# Substitutions in a nanobody against a YgiT-type zinc finger protein

The target was a bacterial YgiT-type zinc finger domain-containing protein.

Target sequence: MTCFICKGNLEQSTTTYMTDYNGCYIIIKNVPCTKCTQCGEEYLNGVTLEKIEKILGKFKSILTEIAIVDFDKAA

Starting nanobody, numbered sequentially along the chain: ELQLVESGGGLVQAGGSLTVSCAASGRSISIFIMAWSRQAPGKERELVAGITTGGSTYYADTVKGRFTISRDNAKNTLYLQMNSLKPEDTAMYYCAAIVRNPLNPGIFIEYWGQGTQVTVSG

Here is the predicted structure of the unmutated complex.
């Protein structure tokens, strides 16, 4: 719809989400978002954040320094 | 986590006034950009007004001069004062809160309420 920062148009897209979790660097690819076509800002909603949190929860039992996962496949 | 609940909607005559409110819970709104959007039947949701953490405001041209957005961080509440209402202002009004994710530059997190209906007759 309308970007909160620059008032440009938003379109459906995907992004790469990165975070530290339990001492592990987690990179989640192909996360659904909306992206402003004018300024490039990206927006995630609460449903997407809930799924990210569930994905991160699976890494409590995995011993690794870095994990790269796909949003749809890791669910 | 942040939850937003709108209230204050209702039926009002054209030319009248109405205030809608958005009560936030779970987190303080002080760090959020806050906004009101609206959606009329058969139309896309449109941004109506916004207010930054520092108090700077934005208004859509269709409401400028008639609507006033304000925030009360101590009460954790966002307001929209609507004056000189027109039938075209009839819509579901949604509260939004937006914050930047500092770990992922260029990504904002958005939270939305369920909306409150405003109907302007006459």
């Amino acid at each position: 719809m309308t970007c909160f920062i620059c008032k440009g148009n938003l379109e459906q897209s995907t992004t790469t989400y990165m975070t530290d979790y339990n001492g592990c660097y987690i990179i989640i690819k192909n996360v659904p978002c909306t992206k402003c076509t004018q300024c490039g800002e990206e927006y995630l909603n609460g449903v997407t954040l809930e799924k990210i949190e569930k994905i991160l929860g699976k890494f409590k039992s995995i011993l690794t320094e870095i994990a790269i996962v796909d949003f749809d496949k890791a669910a | 986590e942040l939850q937003l609940v709108e209230s204050g909607g209702g039926l009002v005559q054209a030319g009248g006034s109405l205030t809608v409110s958005c009560a936030a819970s779970g987190r303080s709104i002080s760090i959020f950009i806050m906004a009101w959007s609206r959606q009329a039947p058969g139309k896309e949701r449109e941004l109506v007004a916004g207010i930054t953490t520092g108090g700077s405001t934005y208004y859509a041209d269709t409401v400028k001069g008639r609507f006033t957005i304000s925030r009360d961080n101590a009460k954790n509440t966002l307001y929209l004062q609507m004056n000189s209402l027109k039938p075209e202002d009839t819509a579901m009004y949604y509260c939004a809160a937006i914050v930047r994710n500092p770990l992922n530059p260029g990504i904002f997190i958005e939270y939305w309420g369920q909306g409150t209906q405003v109907t302007v007759s006459g």

The structures and outcomes below were all predicted by computation, and none was tested experimentally.

Trial 1. The starting nanobody, the initial baseline, received lysine in place of Ala35 in CDR1 and alanine in place of Phe108 in CDR3. Ala35 had touched target Phe4, while Phe108 had rested against target Ile5, Glu41 and Tyr43 and formed backbone hydrogen bonds with target Glu42 and Leu44. The takeaway was that predicted binding deteriorated, and neither substitution was kept. The variant could not be placed reliably on the target. Burying a charge or removing an aromatic ring could each have been responsible.

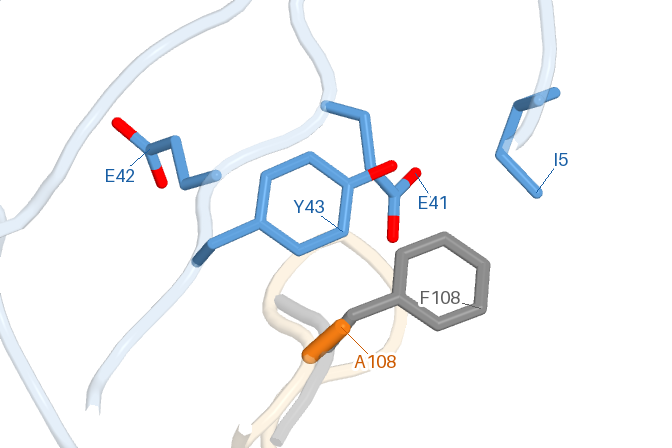
Alanine in place of Phe108 near target Ile5, Glu41, Glu42 and Tyr43, with the old side chain gray, the new one orange and target residues blue. Each close-up shows one of several predicted models, with close polar atoms joined by dashes; some don't hold up in repeat predictions, and the text doesn't count them.

Trial 2. Leucine was put in place of Ile31, a CDR1 residue with no persistent target contact. Given this substitution, the variant was expected to roughly equal the baseline in binding, and it was not kept. Leucine also stayed clear of the target, which probably explained the indifference.

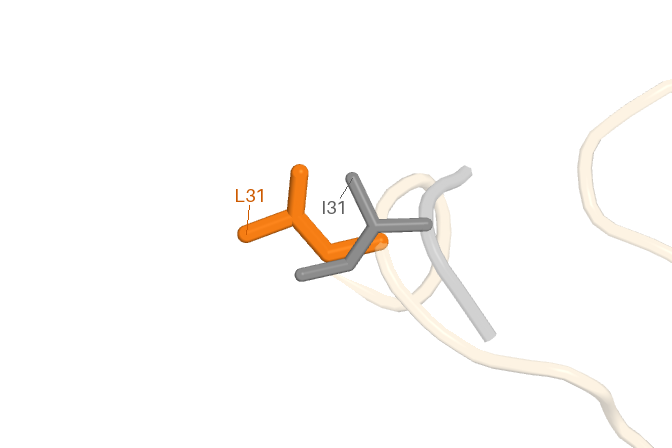
Leucine in place of Ile31, with no target residue near enough to draw.

Trial 3. Histidine was put in place of Ile109 in CDR3, which had lain against target Leu44 and Leu49. With histidine installed, the nanobody was predicted to be a far superior binder and became the baseline. His109 touched only target Leu49; binder Glu110 gained contact with target Tyr43, and binder Asn104 lost contact with target Tyr17. A flat, more polar side chain may have let the neighbouring residue settle better, although the contacts did not readily explain so large a gain.

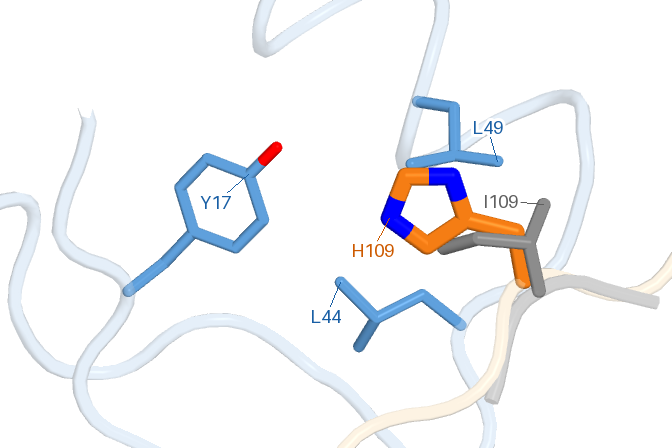
Histidine in place of Ile109, with target Tyr17, Leu44 and Leu49.

Trial 4. Phenylalanine was put in place of Tyr111 in CDR3, which had touched Leu49 in a target helix. Computed binding stayed about level, and tyrosine was retained. Phenylalanine met the same leucine, suggesting that the hydroxyl group contributed little. A few contacts shifted elsewhere without evident net effect.

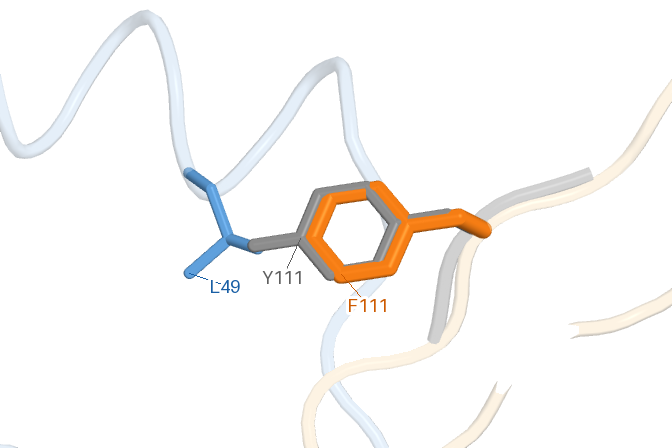
Phenylalanine in place of Tyr111, beside target Leu49.

Trial 5. CDR3 received lysine in place of Gly106 and tryptophan in place of Phe108. Both old residues had hydrogen-bonded to the backbone of a target strand at Glu42, and the phenylalanine had contacted target Ile5, Glu41 and Tyr43. The upshot was that predicted binding improved, and both substitutions entered the baseline. These contacts persisted, Trp108 added a hydrogen bond to target Glu41, and binder Asn104 gained contact with target Met18. The indole offered a donor that phenylalanine lacked, and lysine may have complemented the acidic strand, but this trial did not separate their effects.

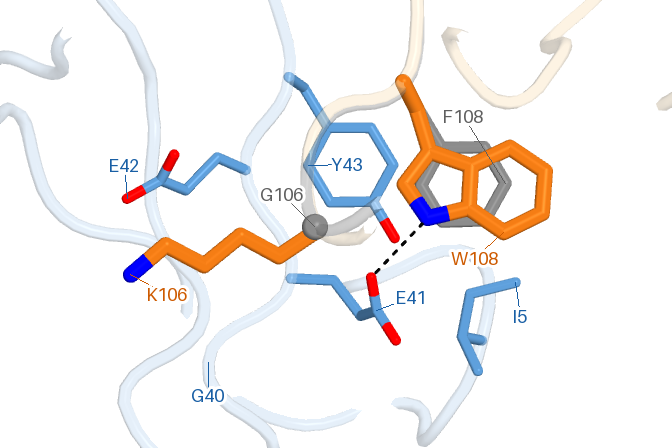
Tryptophan in place of Phe108 and lysine in place of Gly106, with target Ile5, Gly40, Glu41, Glu42 and Tyr43.

Trial 6. Glycine was put back in place of Lys106, whose backbone had bonded to that of target Glu42. Given this substitution, the variant was expected to fall short of the baseline in binding, so lysine stayed. The backbone bond survived, while target Tyr17 exchanged its hydrogen bond with binder Asn101 for one with binder His109. Lysine thus appeared to contribute in its own right, perhaps through longer-range attraction or by making the loop less flexible.

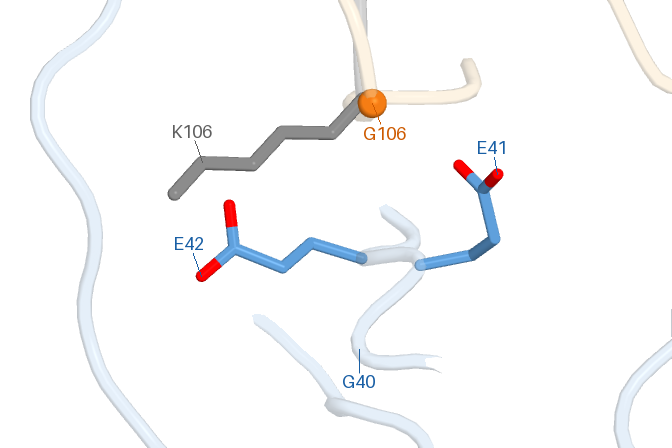
Glycine in place of Lys106, with target Gly40, Glu41 and Glu42.

Trial 7. Valine was put in place of Ile98 in CDR3, which had leaned on target Phe4. With valine installed, the nanobody was predicted to be a roughly equivalent binder, and the baseline stood. Val98 touched target Phe4 and Tyr43. Both side chains branch at the beta carbon, which may have let them fill the site similarly.

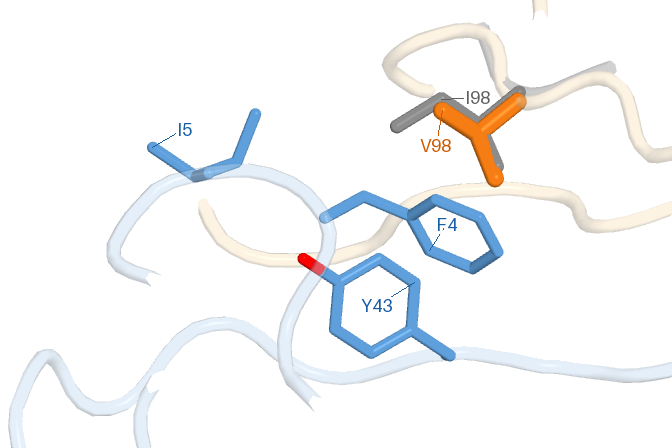
Valine in place of Ile98, with target Phe4, Ile5 and Tyr43.

Trial 8. Arginine was put in place of Lys106, a backbone partner of target Glu42. Modelled binding stayed essentially put, and lysine was retained. Arginine made the same backbone bond, consistent with either long, positively charged side chain serving beside the target's glutamates.

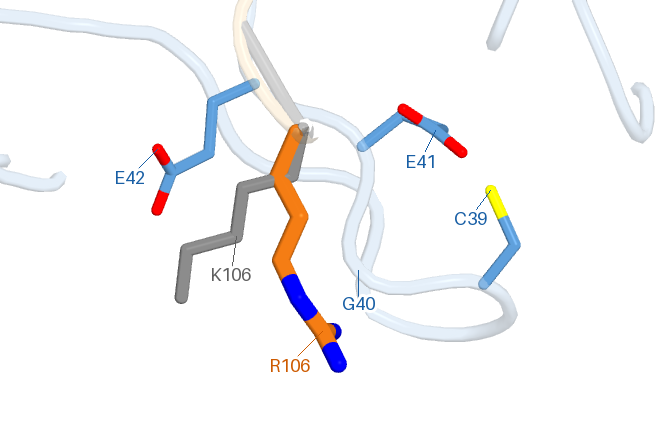
Arginine in place of Lys106, with target Cys39, Gly40, Glu41 and Glu42.

Trial 9. Leucine in place of Ile31 was combined with glycine in place of Lys106. Ile31 had made no lasting target contact, and Lys106 had bonded to the backbone of target Glu42. The result was that predicted binding deteriorated, and the pair was dropped. Both positions behaved as before, but binder Glu110 lost contact with target Tyr43. Trials 2 and 6 pointed to glycine as the likely cause.

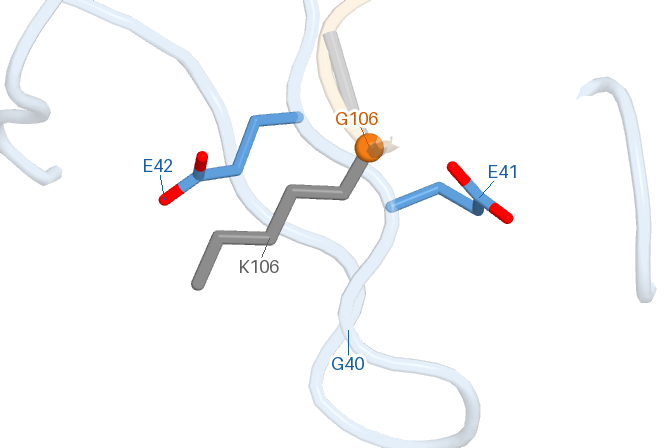
Glycine in place of Lys106, near target Gly40, Glu41 and Glu42.

Trial 10. The binder received arginine in place of Lys106 and tyrosine in place of His109, residues that had contacted target Glu42 and Leu49, respectively. Given this pair, the variant was expected to fall far short of the baseline in binding and was discarded. Tyr109 touched target Tyr17, Leu44 and Leu49 and hydrogen-bonded to Tyr17, which lost its bond to binder Asn101. Because arginine alone had been neutral, tyrosine was the probable cause. Despite its added contacts, the larger ring may have displaced a more useful interaction.

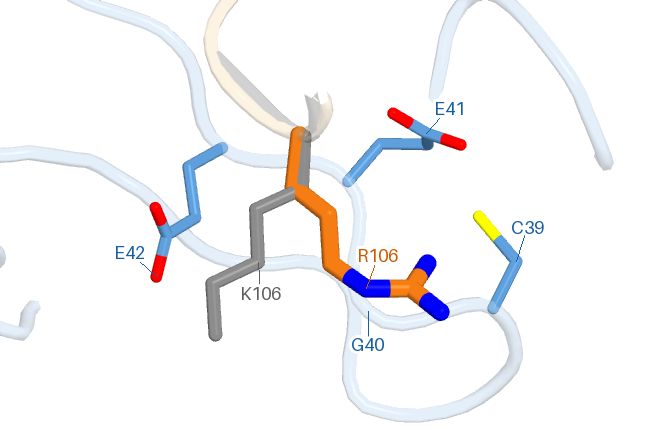
Arginine in place of Lys106, near target Cys39, Gly40, Glu41 and Glu42.

Trial 11. Arginine was put in place of Glu110 in CDR3, which had touched target Tyr43 and Asn45 and paired its backbone with target Leu44. With arginine installed, the nanobody was predicted to be a far inferior binder, and glutamate stayed. No dependable bound arrangement emerged, so any explanation was tentative. The longer, oppositely charged side chain may have upset the backbone pairing.

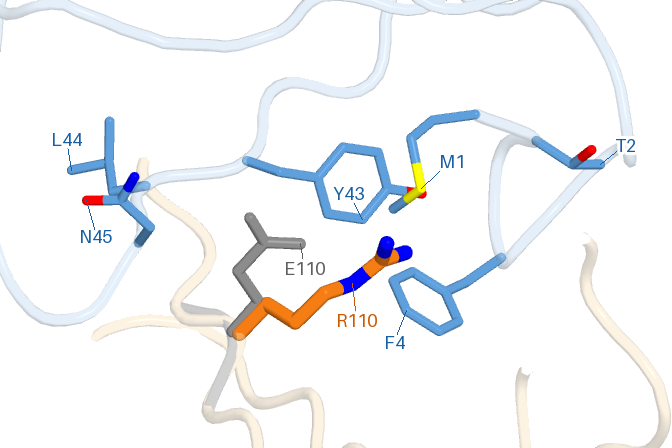
Arginine in place of Glu110, overlaid on the baseline pose, with target Met1, Thr2, Phe4, Tyr43, Leu44 and Asn45.

Trial 12. Tyrosine was put in place of Arg100 in CDR3, which had formed a salt bridge with target Glu41. Computed binding went down sharply, and the substitution was rejected. The variant's position on the target was uncertain, but a neutral ring cannot form a salt bridge, and that loss was the likely reason.

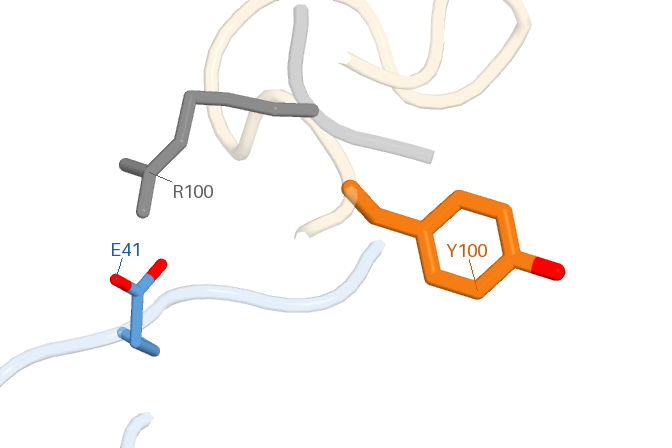
Tyrosine in place of Arg100, beside target Glu41.

Trial 13. Phenylalanine was put in place of Ala96, which had met target Phe4 from the base of CDR3. The takeaway was a steep deterioration in predicted binding, so alanine remained. Phe96 still touched target Phe4, as binder Ile33 now did, but binder Ala35 lost that contact and framework Leu47 parted from target Thr2 and Lys7. The added bulk probably pushed the target's N-terminal loop out of its seat.

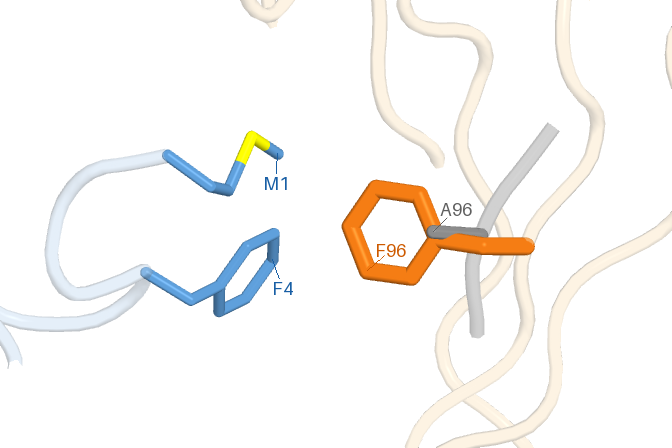
Phenylalanine in place of Ala96, with target Met1 and Phe4.

Trial 14. The binder received tyrosine in place of Arg100 and lysine in place of Asn104. Arg100 had paired with target Glu41, and Asn104 had touched target Met18 and hydrogen-bonded to its backbone. Given both substitutions, binding was expected to fall far below the baseline, and neither was kept. No trustworthy complex was obtained. Tyrosine alone had already caused a large predicted loss, so the effect of lysine remained unknown.

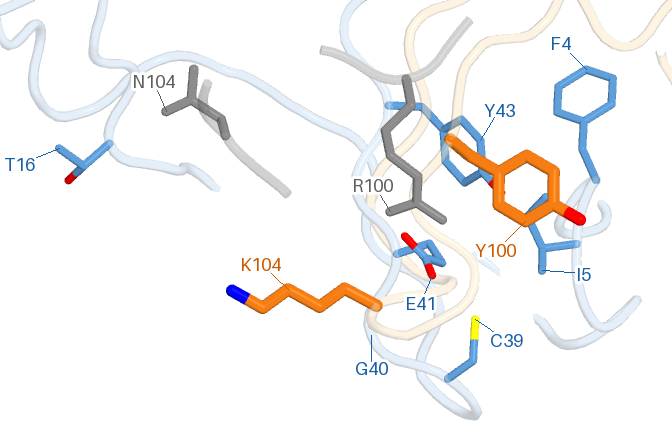
Lysine in place of Asn104 and tyrosine in place of Arg100, overlaid on the baseline pose, with target residues including Phe4, Thr16, Glu41 and Tyr43.

Trial 15. Tyrosine was put in place of Ile98, a neighbour of target Phe4. With tyrosine installed, the nanobody was predicted to be an inferior binder and was set aside. Tyr98 reached target Phe4 and Tyr43, and binder Tyr58 gained a hydrogen bond to target Lys7. However, binder Ala35 and Leu47 lost the same contacts as in trial 13, again suggesting a displaced target loop.

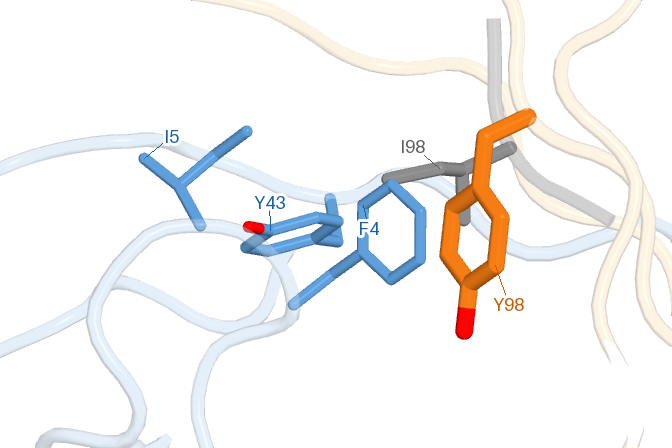
Tyrosine in place of Ile98, with target Phe4, Ile5 and Tyr43.

Trial 16. Leucine was put in place of Ile98, which had contacted target Phe4. Modelled binding went down steeply, and isoleucine stayed. Leu98 touched target Phe4 and Tyr43, as valine had, while binder Leu47 lost target Thr2. The contacts did not explain the size of the drop, but a preference for beta branching would fit all the variants at this position.

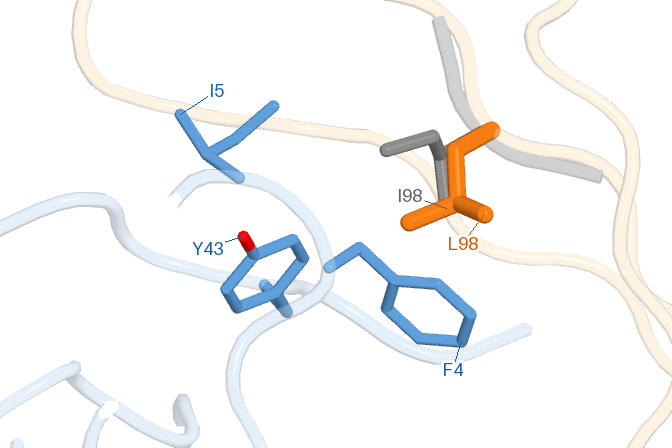
Leucine in place of Ile98, with target Phe4, Ile5 and Tyr43.

Trial 17. Aspartate was put in place of Asn101 in CDR3, which had hydrogen-bonded to target Tyr17. The upshot was that predicted binding improved, and the variant became the baseline. Asp101 kept the bond and also rested against that tyrosine. A carboxylate, similar in shape to the amide, probably made a stronger acceptor for the phenolic hydroxyl.

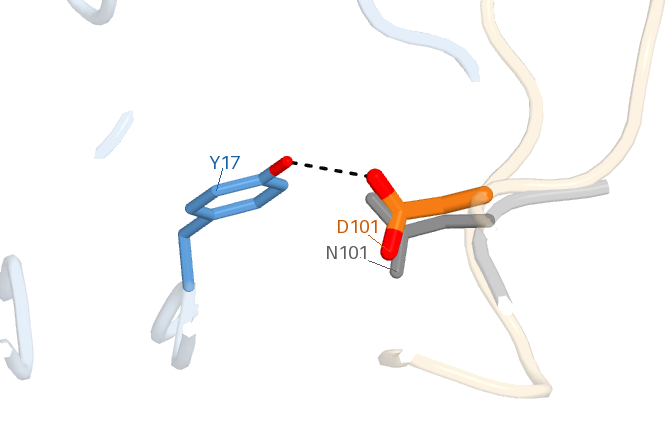
Aspartate in place of Asn101, beside target Tyr17.

The best design overall carried aspartate in place of Asn101, lysine in place of Gly106, tryptophan in place of Phe108 and histidine in place of Ile109. Its interface was modelled with confidence, and it was predicted to bind far better than the starting nanobody.

Final sequence: ELQLVESGGGLVQAGGSLTVSCAASGRSISIFIMAWSRQAPGKERELVAGITTGGSTYYADTVKGRFTISRDNAKNTLYLQMNSLKPEDTAMYYCAAIVRDPLNPKIWHEYWGQGTQVTVSG

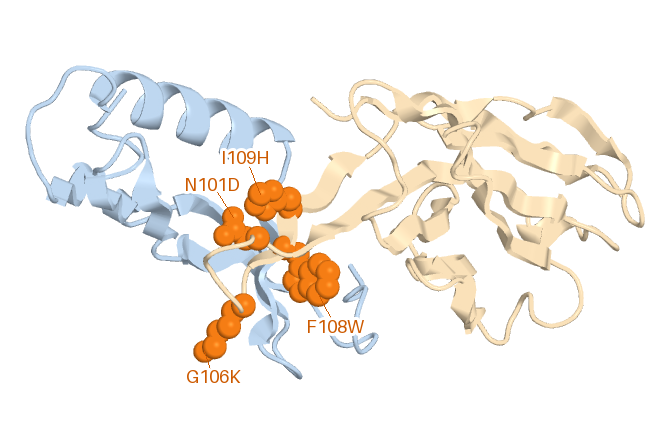
The whole final complex, with the target pale blue, the binder pale orange and the side chains that differ from the start as orange spheres.

The predictions favored a CDR3 that paired its backbone with target Glu42 and Leu44 through binder positions 106, 108 and 110. Along this strand they favored lysine or arginine at 106, glutamate at 110 and histidine at 109, with binder Arg100 bridging to target Glu41. An aromatic residue appeared to suit binder position 108, although it was never varied alone, and aspartate at binder position 101 suited target Tyr17. Around target Phe4, they favored a small residue at binder position 96, possibly also at 35, and isoleucine or valine at 98. The binder choices they disfavored were added bulk around that phenylalanine, leucine at 98, loss of the Arg100 salt bridge, glycine at 106, tyrosine at 109 and arginine at 110.